Changes to a minibinder against a Bacillota cyclase family protein

The target was a cyclase family protein from Bacillota.

Target sequence: MLIDLTLKMSKSDFITDDPSRKLGHFGTHCDVMNKEFLLENIKRVGKIIDISNIKDREVNITDINIEIEKNDFVIFKTDHLKINGYGAKEYQIKSAELSDSVIDFLIKKKVSLIGVDAPGLQKASKHGEVDQLCADHNIFVIENLCNIDTLYEKVKNNSFTVYCFPLNLLDSTGLSCRVIAEF

Starting binder sequence: MSKALRFSVFQLIFKSAYTGELEGVLEVLRSLKNKHPDFYTELREDILEIVEEVDNPKLTAFIDSIFEELDS

Here is the predicted structure of the unmutated complex.
């Protein structure tokens, strides 16, 4: 069974006479920063962790209750996109609020991709820094994932297959991408 | 102008501010200023509000440089 994890966007969300090629951080996208997306990352084992119940604190390593393995695409389910909506002002500053120790843990595990249904892994003041830190270790952040609640209800703590197809654009720190789960 | 476009400009700004890469942001904002001036005026106010709320020196300096160029 396939689930589309990609935010659906209308034609009016794209201005055809605008230099839209500079909006690589648009919708569901991959933060490659100054790196190249590796072809091996198109198909990965997916893991999903529900952190939507964590309020008023950062996510710690003890909140990760499943085994994380090398080359995994690890998705953190926040429910921020579903609750707030992509264009809402409140959504703009939302994040997974992963602690630095969780970021370091994922780097040490050598995961391939980190996905969220939010605008970032950490608070807005740290977005570029954490994305670059991950990219320096060949780990790319996939933001604004959609239908993560539906995916979690179907797979829970079981692994699944995730496909990620970014645009092959030069000179962009973000790549719009199609993301699909198979289970 | 859509809420999705507005948010995507914010995401471009947040990522570009870390690297100091002005050209992409200037190109987008200059186009909006010329072709959609009412939307640009509203967007400029929203950017300044978020920059103040985030309170990050790199972001503030980046946005000051952007608007200095656009206002000249």
């Amino acid at each position: 069974m396939l689930i589309d994890l990609t935010l659906k966007m209308s034609k009016s969300d794209f201005i055809t006479d605008d230099p839209s090629r500079k909006l690589g951080h648009f919708g569901t996208h991959c933060d490659v920063m100054n790196k190249e997306f590796l072809l091996e990352n198109i198909k990965r084992v997916g893991k999903i962790i529900d952190i939507s119940n964590i309020k008023d604190r950062e996510v710690n390593i003890t909140d990760i209750n499943i085994e994380i393995e090398k080359n995994d695409f690890v998705i953190f389910k926040t429910d921020h996109l579903k609750i707030n909506g992509y264009g809402a002002k409140e959504y703009q500053i939302k994040s997974a609020e992963l602690s630095d120790s969780v970021i370091d843990f994922l780097i040490k595990k050598k995961v391939s991709l980190i996905g969220v249904d939010a605008p970032g892994l950490q608070k807005a003041s740290k977005h570029g820094e954490v994305d670059q830190l991950c990219a320096d270790h060949n780990i790319f952040v996939i933001e604004n994932l959609c239908n993560i609640d539906t995916l979690y209800e179907k797979v829970k703590n079981n692994s699944f297959t995730v496909y990620c197809f970014p645009l092959n654009l030069l000179d962009s720190t973000g790549l719009s991408c199609r993301v699909i789960a198979e289970f | 102008m859509s809420k999705a476009l507005r948010f995507s400009v914010f995401q471009l700004i947040f990522k570009s501010a870390y690297t100091g890469e002005l050209e992409g942001v200037l190109e987008v904002l200059r186009s909006l200023k010329n072709k959609h001036p009412d939307f640009y005026t509203e967007l400029r106010e929203d950017i300044l509000e978020i920059v103040e709320e985030v309170d990050n020196p790199k972001l503030t300096a980046f946005i000051d440089s952007i608007f200095e160029e656009l206002d000249s």

All structures and binding outcomes were computed rather than measured, and reflect how a prediction model judged each variant's interface.

Candidate 1 combined p.Ser8Ala, p.Phe10Lys and p.Gln11Asp in the binder's first helix, and predicted binding was weaker than for the starting design. Neither version could be placed reliably on the target, so contacts did not explain the difference.

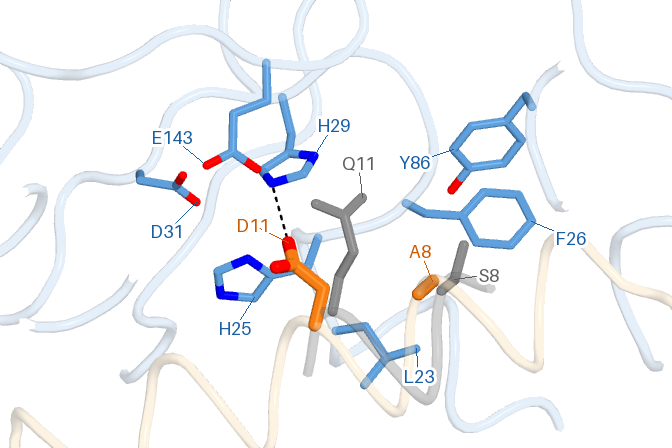
Changes p.Gln11Asp and p.Ser8Ala near target His25, Phe26 and His29, with old side chains gray, new ones orange and target residues blue. Each close-up shows one of several predicted models, with close polar atoms joined by dashes; the description keeps to bonds found in a majority of the models.

Candidate 2 paired p.Ser8Ala with p.Tyr18Glu, also in the first helix. Predicted affinity was essentially unchanged, and the binder's position remained uncertain.

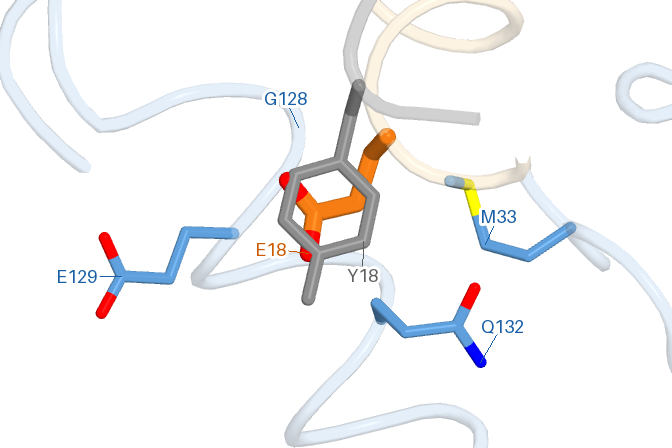
Change p.Tyr18Glu with target Met33, Glu129 and Gln132.

In candidate 3, p.Tyr18Lys and the second-helix change p.Glu27Pro gave a predicted loss. Proline can disrupt a helix, but there was no dependable complex in which to check that explanation.

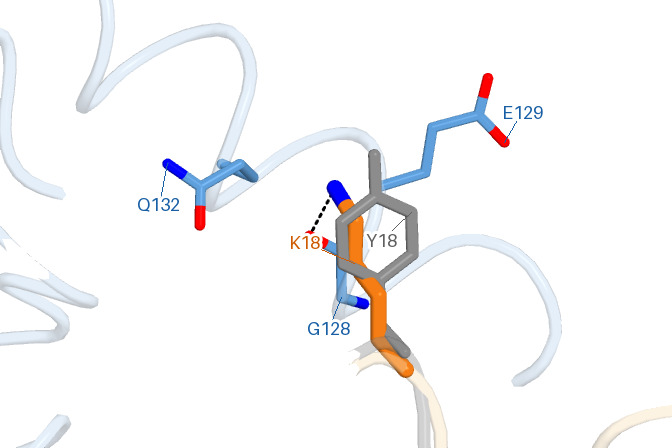
Change p.Tyr18Lys with target Gly128, Glu129 and Gln132.

Candidate 4, with p.Ser8Gln and p.Tyr18Phe, was computed to be unfavorable. Again there were no trustworthy contacts to interpret, and the starting sequence remained the best design so far.

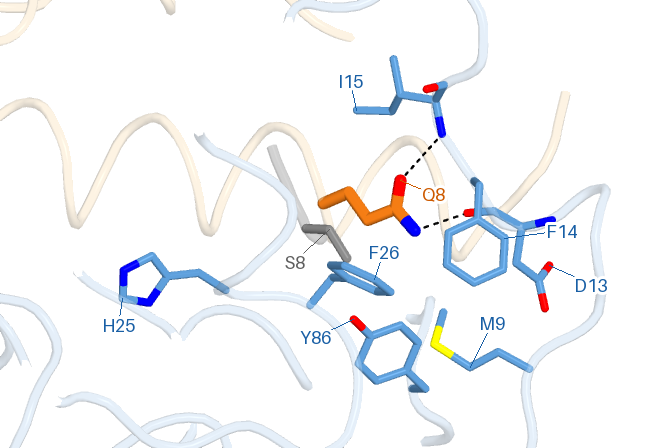
Change p.Ser8Gln with target His25, Phe26 and Tyr86.

Candidate 5 carried p.Phe7Val and p.Tyr18Glu, and predicted affinity increased. The binder now took a defined position, with its Val7 against target Tyr86, Gly87 and Tyr91 and its Glu18 against target Met33, Gly128, Glu129 and Gln132. The smaller valine may have let the first helix settle onto the surface. Glu18 had made no evident difference alongside Ala8, but neither change was tested alone. Both were kept.

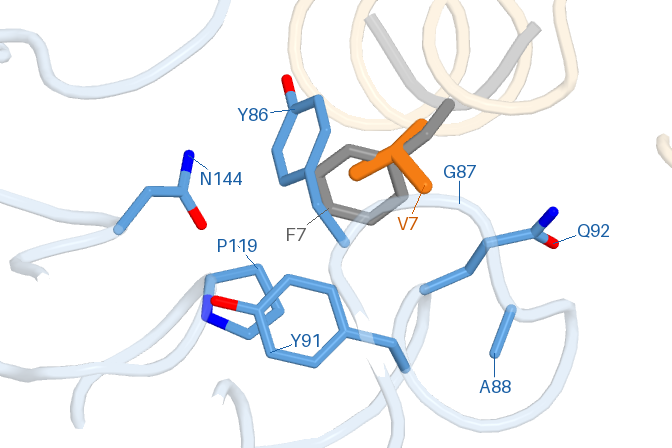
Change p.Phe7Val with target Tyr86, Gly87 and Tyr91.

Candidate 6 added p.Gln11Asp, p.Phe14Gln and p.Thr19Val along the first helix, for a predicted gain. Binder Gln11 had hydrogen-bonded to target Glu143, Asn144 and the Pro119 backbone. Asp11 bonded instead to target His25 and His29, despite lying near the like charges of Asp31 and Glu143. Binder Gln14 preserved the phenylalanine's contact with target His127 and added hydrogen bonds to it and the Ala124 backbone, while binder Val19 rested on target Met33, which threonine had only grazed. Polar partners plausibly suited this histidine-rich patch, and all three changes were carried forward.

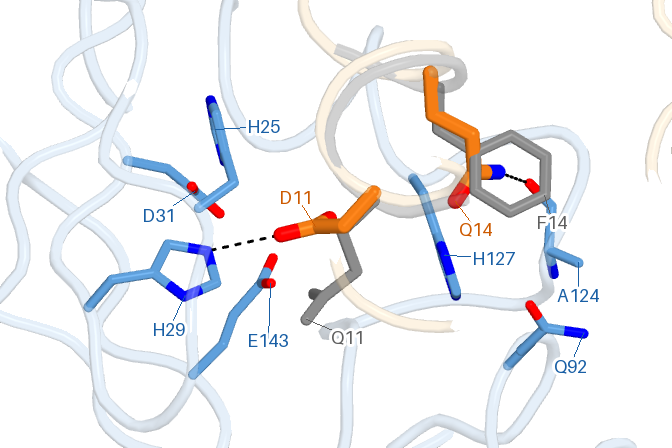
Changes p.Gln11Asp and p.Phe14Gln with target His25, His29, Ala124 and His127.

With p.Val7Phe and p.Asp11Asn in candidate 7, predicted affinity decreased. Binder Phe7 reached target Tyr91 and Pro119 but left Gly87, and binder Asn11 still touched target His25 but lacked the hydrogen bonds to it and His29. Removing the charge should have eased repulsion, so the lost bonds or the bulkier ring probably outweighed that relief.

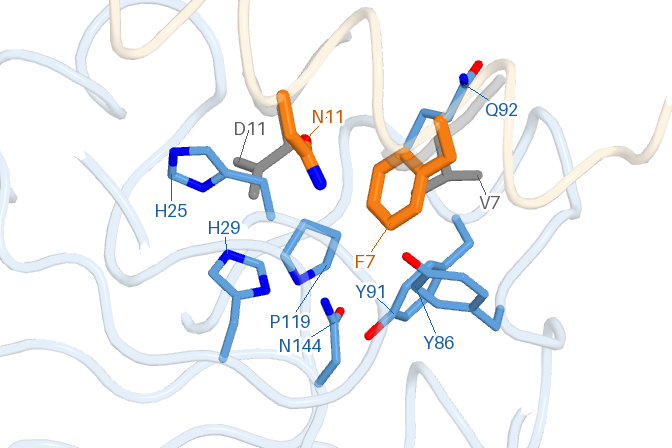
Changes p.Val7Phe and p.Asp11Asn with target His25, His29, Tyr86 and Tyr91.

Candidate 8 introduced p.Lys3Glu and p.Leu5His early in the first helix and left predicted binding about the same. Binder residue 3 touched target Gly87 with either charge. Binder His5 traded leucine's contact with target Asp18 for Phe14, Ile15, Phe26 and a hydrogen bond to Lys22. The new contacts brought no clear advantage, and neither change was kept.

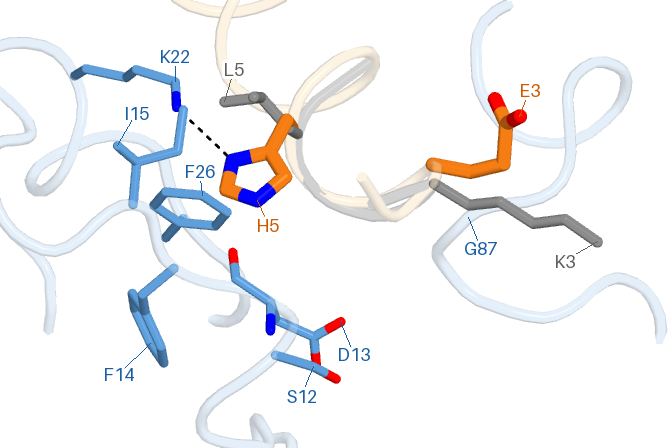
Changes p.Leu5His and p.Lys3Glu with target Ile15, Lys22, Phe26 and Gly87.

The changes in candidate 9, p.Gln14Met and p.Val19Leu, were expected to reduce affinity. Binder Met14 stayed against target Ala124 and His127 without glutamine's hydrogen bonds, while binder Leu19 extended from target Met33 to Asn34. The missing bonds seemed the likelier cause, although the larger leucine could have contributed.

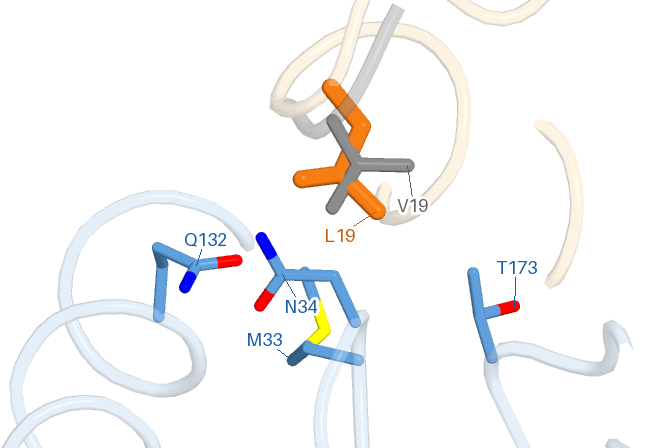
Change p.Val19Leu with target Met33 and Asn34.

Candidate 10 combined p.Ser8Asp, p.Glu18Met and p.Ser31Gly, and predicted binding weakened. Binder Asp8 exchanged serine's hydrogen bond to the target His25 backbone for bonds to Tyr86 and the Gly27 backbone. Binder Met18 lost contact with target Gln132, and Gly31 in the second helix no longer rested on target Pro19. Those losses, or glycine's tendency to loosen helices, may have offset the new bonds.

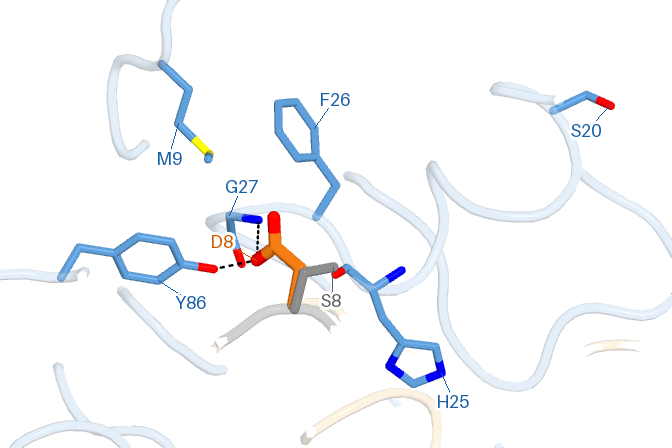
Change p.Ser8Asp with target His25, Gly27 and Tyr86.

In candidate 11, p.Asp11Gln and the loop change p.Asn56Tyr produced a large predicted loss. Binder Asp11 had hydrogen-bonded to target His25 and His29, and binder Asn56 to the target Ser125 backbone, but now the binder could not be placed reliably. Gln11 had been compatible with a defined complex in candidate 5, which suggested that the bulky tyrosine or the altered surroundings shared responsibility.

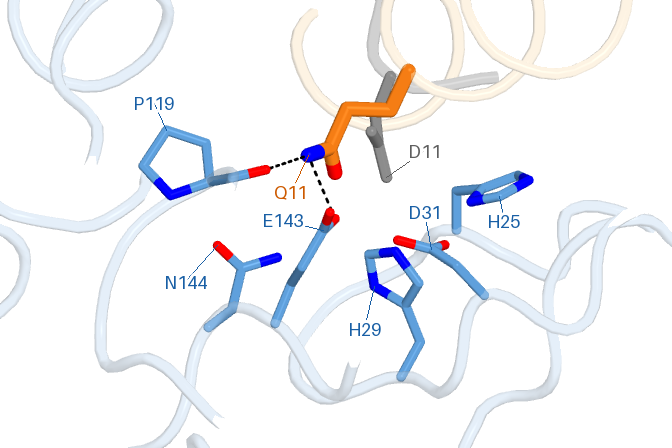
Change p.Asp11Gln with target His25, His29 and Glu143.

Candidate 12 carried p.Arg6Tyr, p.Asp11Glu and p.Asp46His. Predicted affinity decreased sharply, and the binding position again became uncertain. Binder Arg6 had only brushed target Gln92, whereas Asp46 in the third helix had formed a salt bridge with target Lys89. Removing that charge and lengthening the acid at position 11 were both plausible causes, but could not be separated.

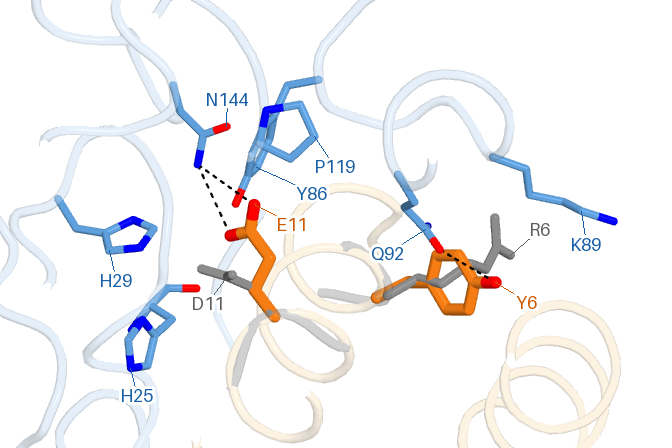
Changes p.Asp11Glu and p.Arg6Tyr with target His25, His29 and Gln92.

Candidate 13 placed p.Ser31His and p.Leu32Tyr in the second helix, and predicted binding was stronger than for candidate 6, until then the best design so far. Binder His31 retained serine's contact with target Pro19 and also reached Asp17, hydrogen-bonding to its backbone. Where binder Leu32 had lacked a consistent partner, Tyr32 lay against target Ile15 and hydrogen-bonded to Asp18. Larger, polar rings apparently spanned the gap to this stretch of the target. Both were kept.

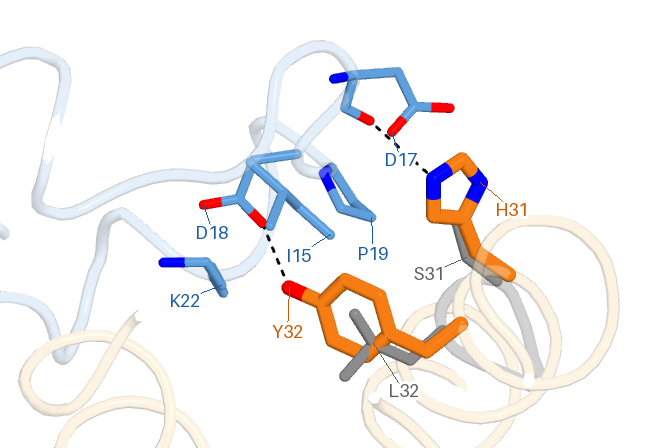
Changes p.Leu32Tyr and p.Ser31His with target Ile15, Asp17, Asp18 and Pro19.

Candidate 14, with p.Ala4Asn, p.Leu5Arg and p.Lys15Asn in the first helix, was computed to be unfavorable. Binder Asn4 gained hydrogen bonds to target Asp13 and the Gly87 backbone, and binder Arg5 left target Asp18 for Asp13, Phe14 and Lys22. Binder Lys15, however, had formed salt bridges with target Asp31, Asp131 and Glu143, which Asn15 replaced with only a hydrogen bond to Asp31. Leaving that acidic cluster without a positive partner probably cost more than the new contacts returned.

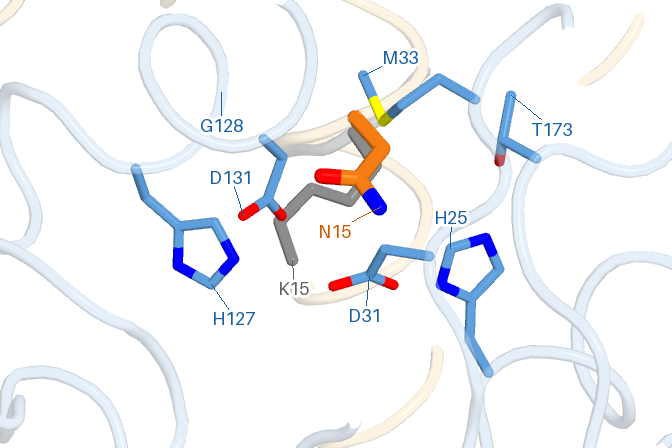
Change p.Lys15Asn with target His25, Asp31 and Asp131.

For candidate 15, p.Ala4Pro and p.Pro57Glu led to a predicted loss. Binder Pro4 held alanine's contacts with target Asp13, Phe26 and Tyr86 and added Gly87, although binder Leu5 lost target Asp18. Position 57, in the binder's fourth helix, had no lasting target contact in either form. The contacts offered little explanation, and an effect on helix shape remained possible.

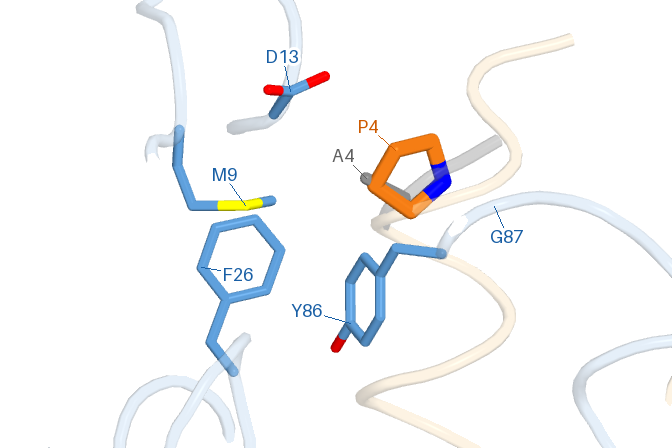
Change p.Ala4Pro with target Asp13, Phe26 and Tyr86.

Candidate 16 paired p.Lys3Asn with p.Ile50Phe, a combination expected to enhance affinity. Binder Asn3 touched target Gly87 as lysine had. In the third helix, Ile50 had only skimmed target Lys89, Gln92 and Ile93, whereas Phe50 sat against Gln92 and Ile93. Binder Asp11 and Gln14 also gained hydrogen bonds to target Gln92. The ring may have filled a gap there, outweighing a lost salt bridge between binder Glu49 and target Lys89 and the approach of binder Glu53 to target Glu90. Both changes were kept.

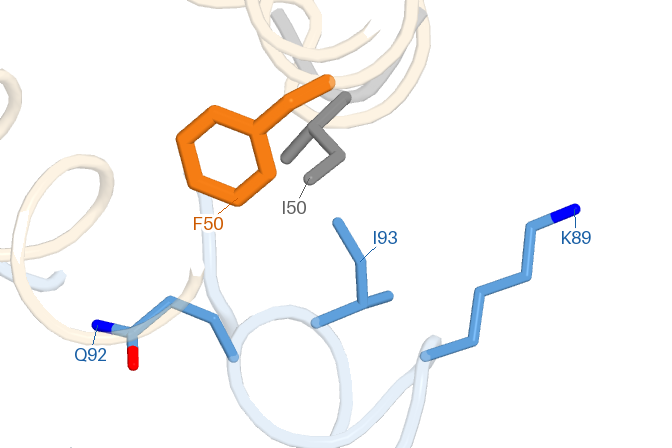
Change p.Ile50Phe with target Lys89, Gln92 and Ile93.

Candidate 16 was the best design overall, with a confidently modelled interface and far stronger predicted binding than the start. It carried p.Lys3Asn, p.Phe7Val, p.Gln11Asp, p.Phe14Gln, p.Tyr18Glu, p.Thr19Val, p.Ser31His, p.Leu32Tyr and p.Ile50Phe.

Final binder sequence: MSNALRVSVFDLIQKSAEVGELEGVLEVLRHYKNKHPDFYTELREDILEFVEEVDNPKLTAFIDSIFEELDS

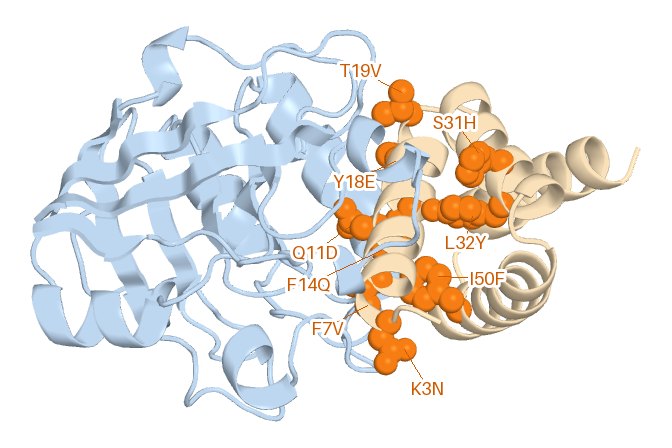
The whole final complex, with the target pale blue, the binder pale orange and side chains that differ from the start as orange spheres.

Against this target, the predictions favored a binder whose first helix presented a polar center: a short acid at 11 for target His25 and His29, an amide at 14 for His127 and Gln92, and lysine at 15 for Asp31, Asp131 and Glu143. Around that center, they favored compact hydrophobic side chains at binder positions 7 and 19, facing target Tyr86 and Met33 respectively, and glutamate at 18. From neighboring helices, they favored hydrogen-bonding rings at 31 and 32 for the target's Ile15 to Pro19 stretch, and phenylalanine at 50 against target Gln92 and Ile93.

The predictions disfavored combinations that replaced binder Asp11, Gln14 or Lys15, enlarged Val7 or Val19, removed Asp46 or Asn56, or introduced proline or glycine into helices. Because every candidate carried several changes, these preferences for individual positions remained inferences.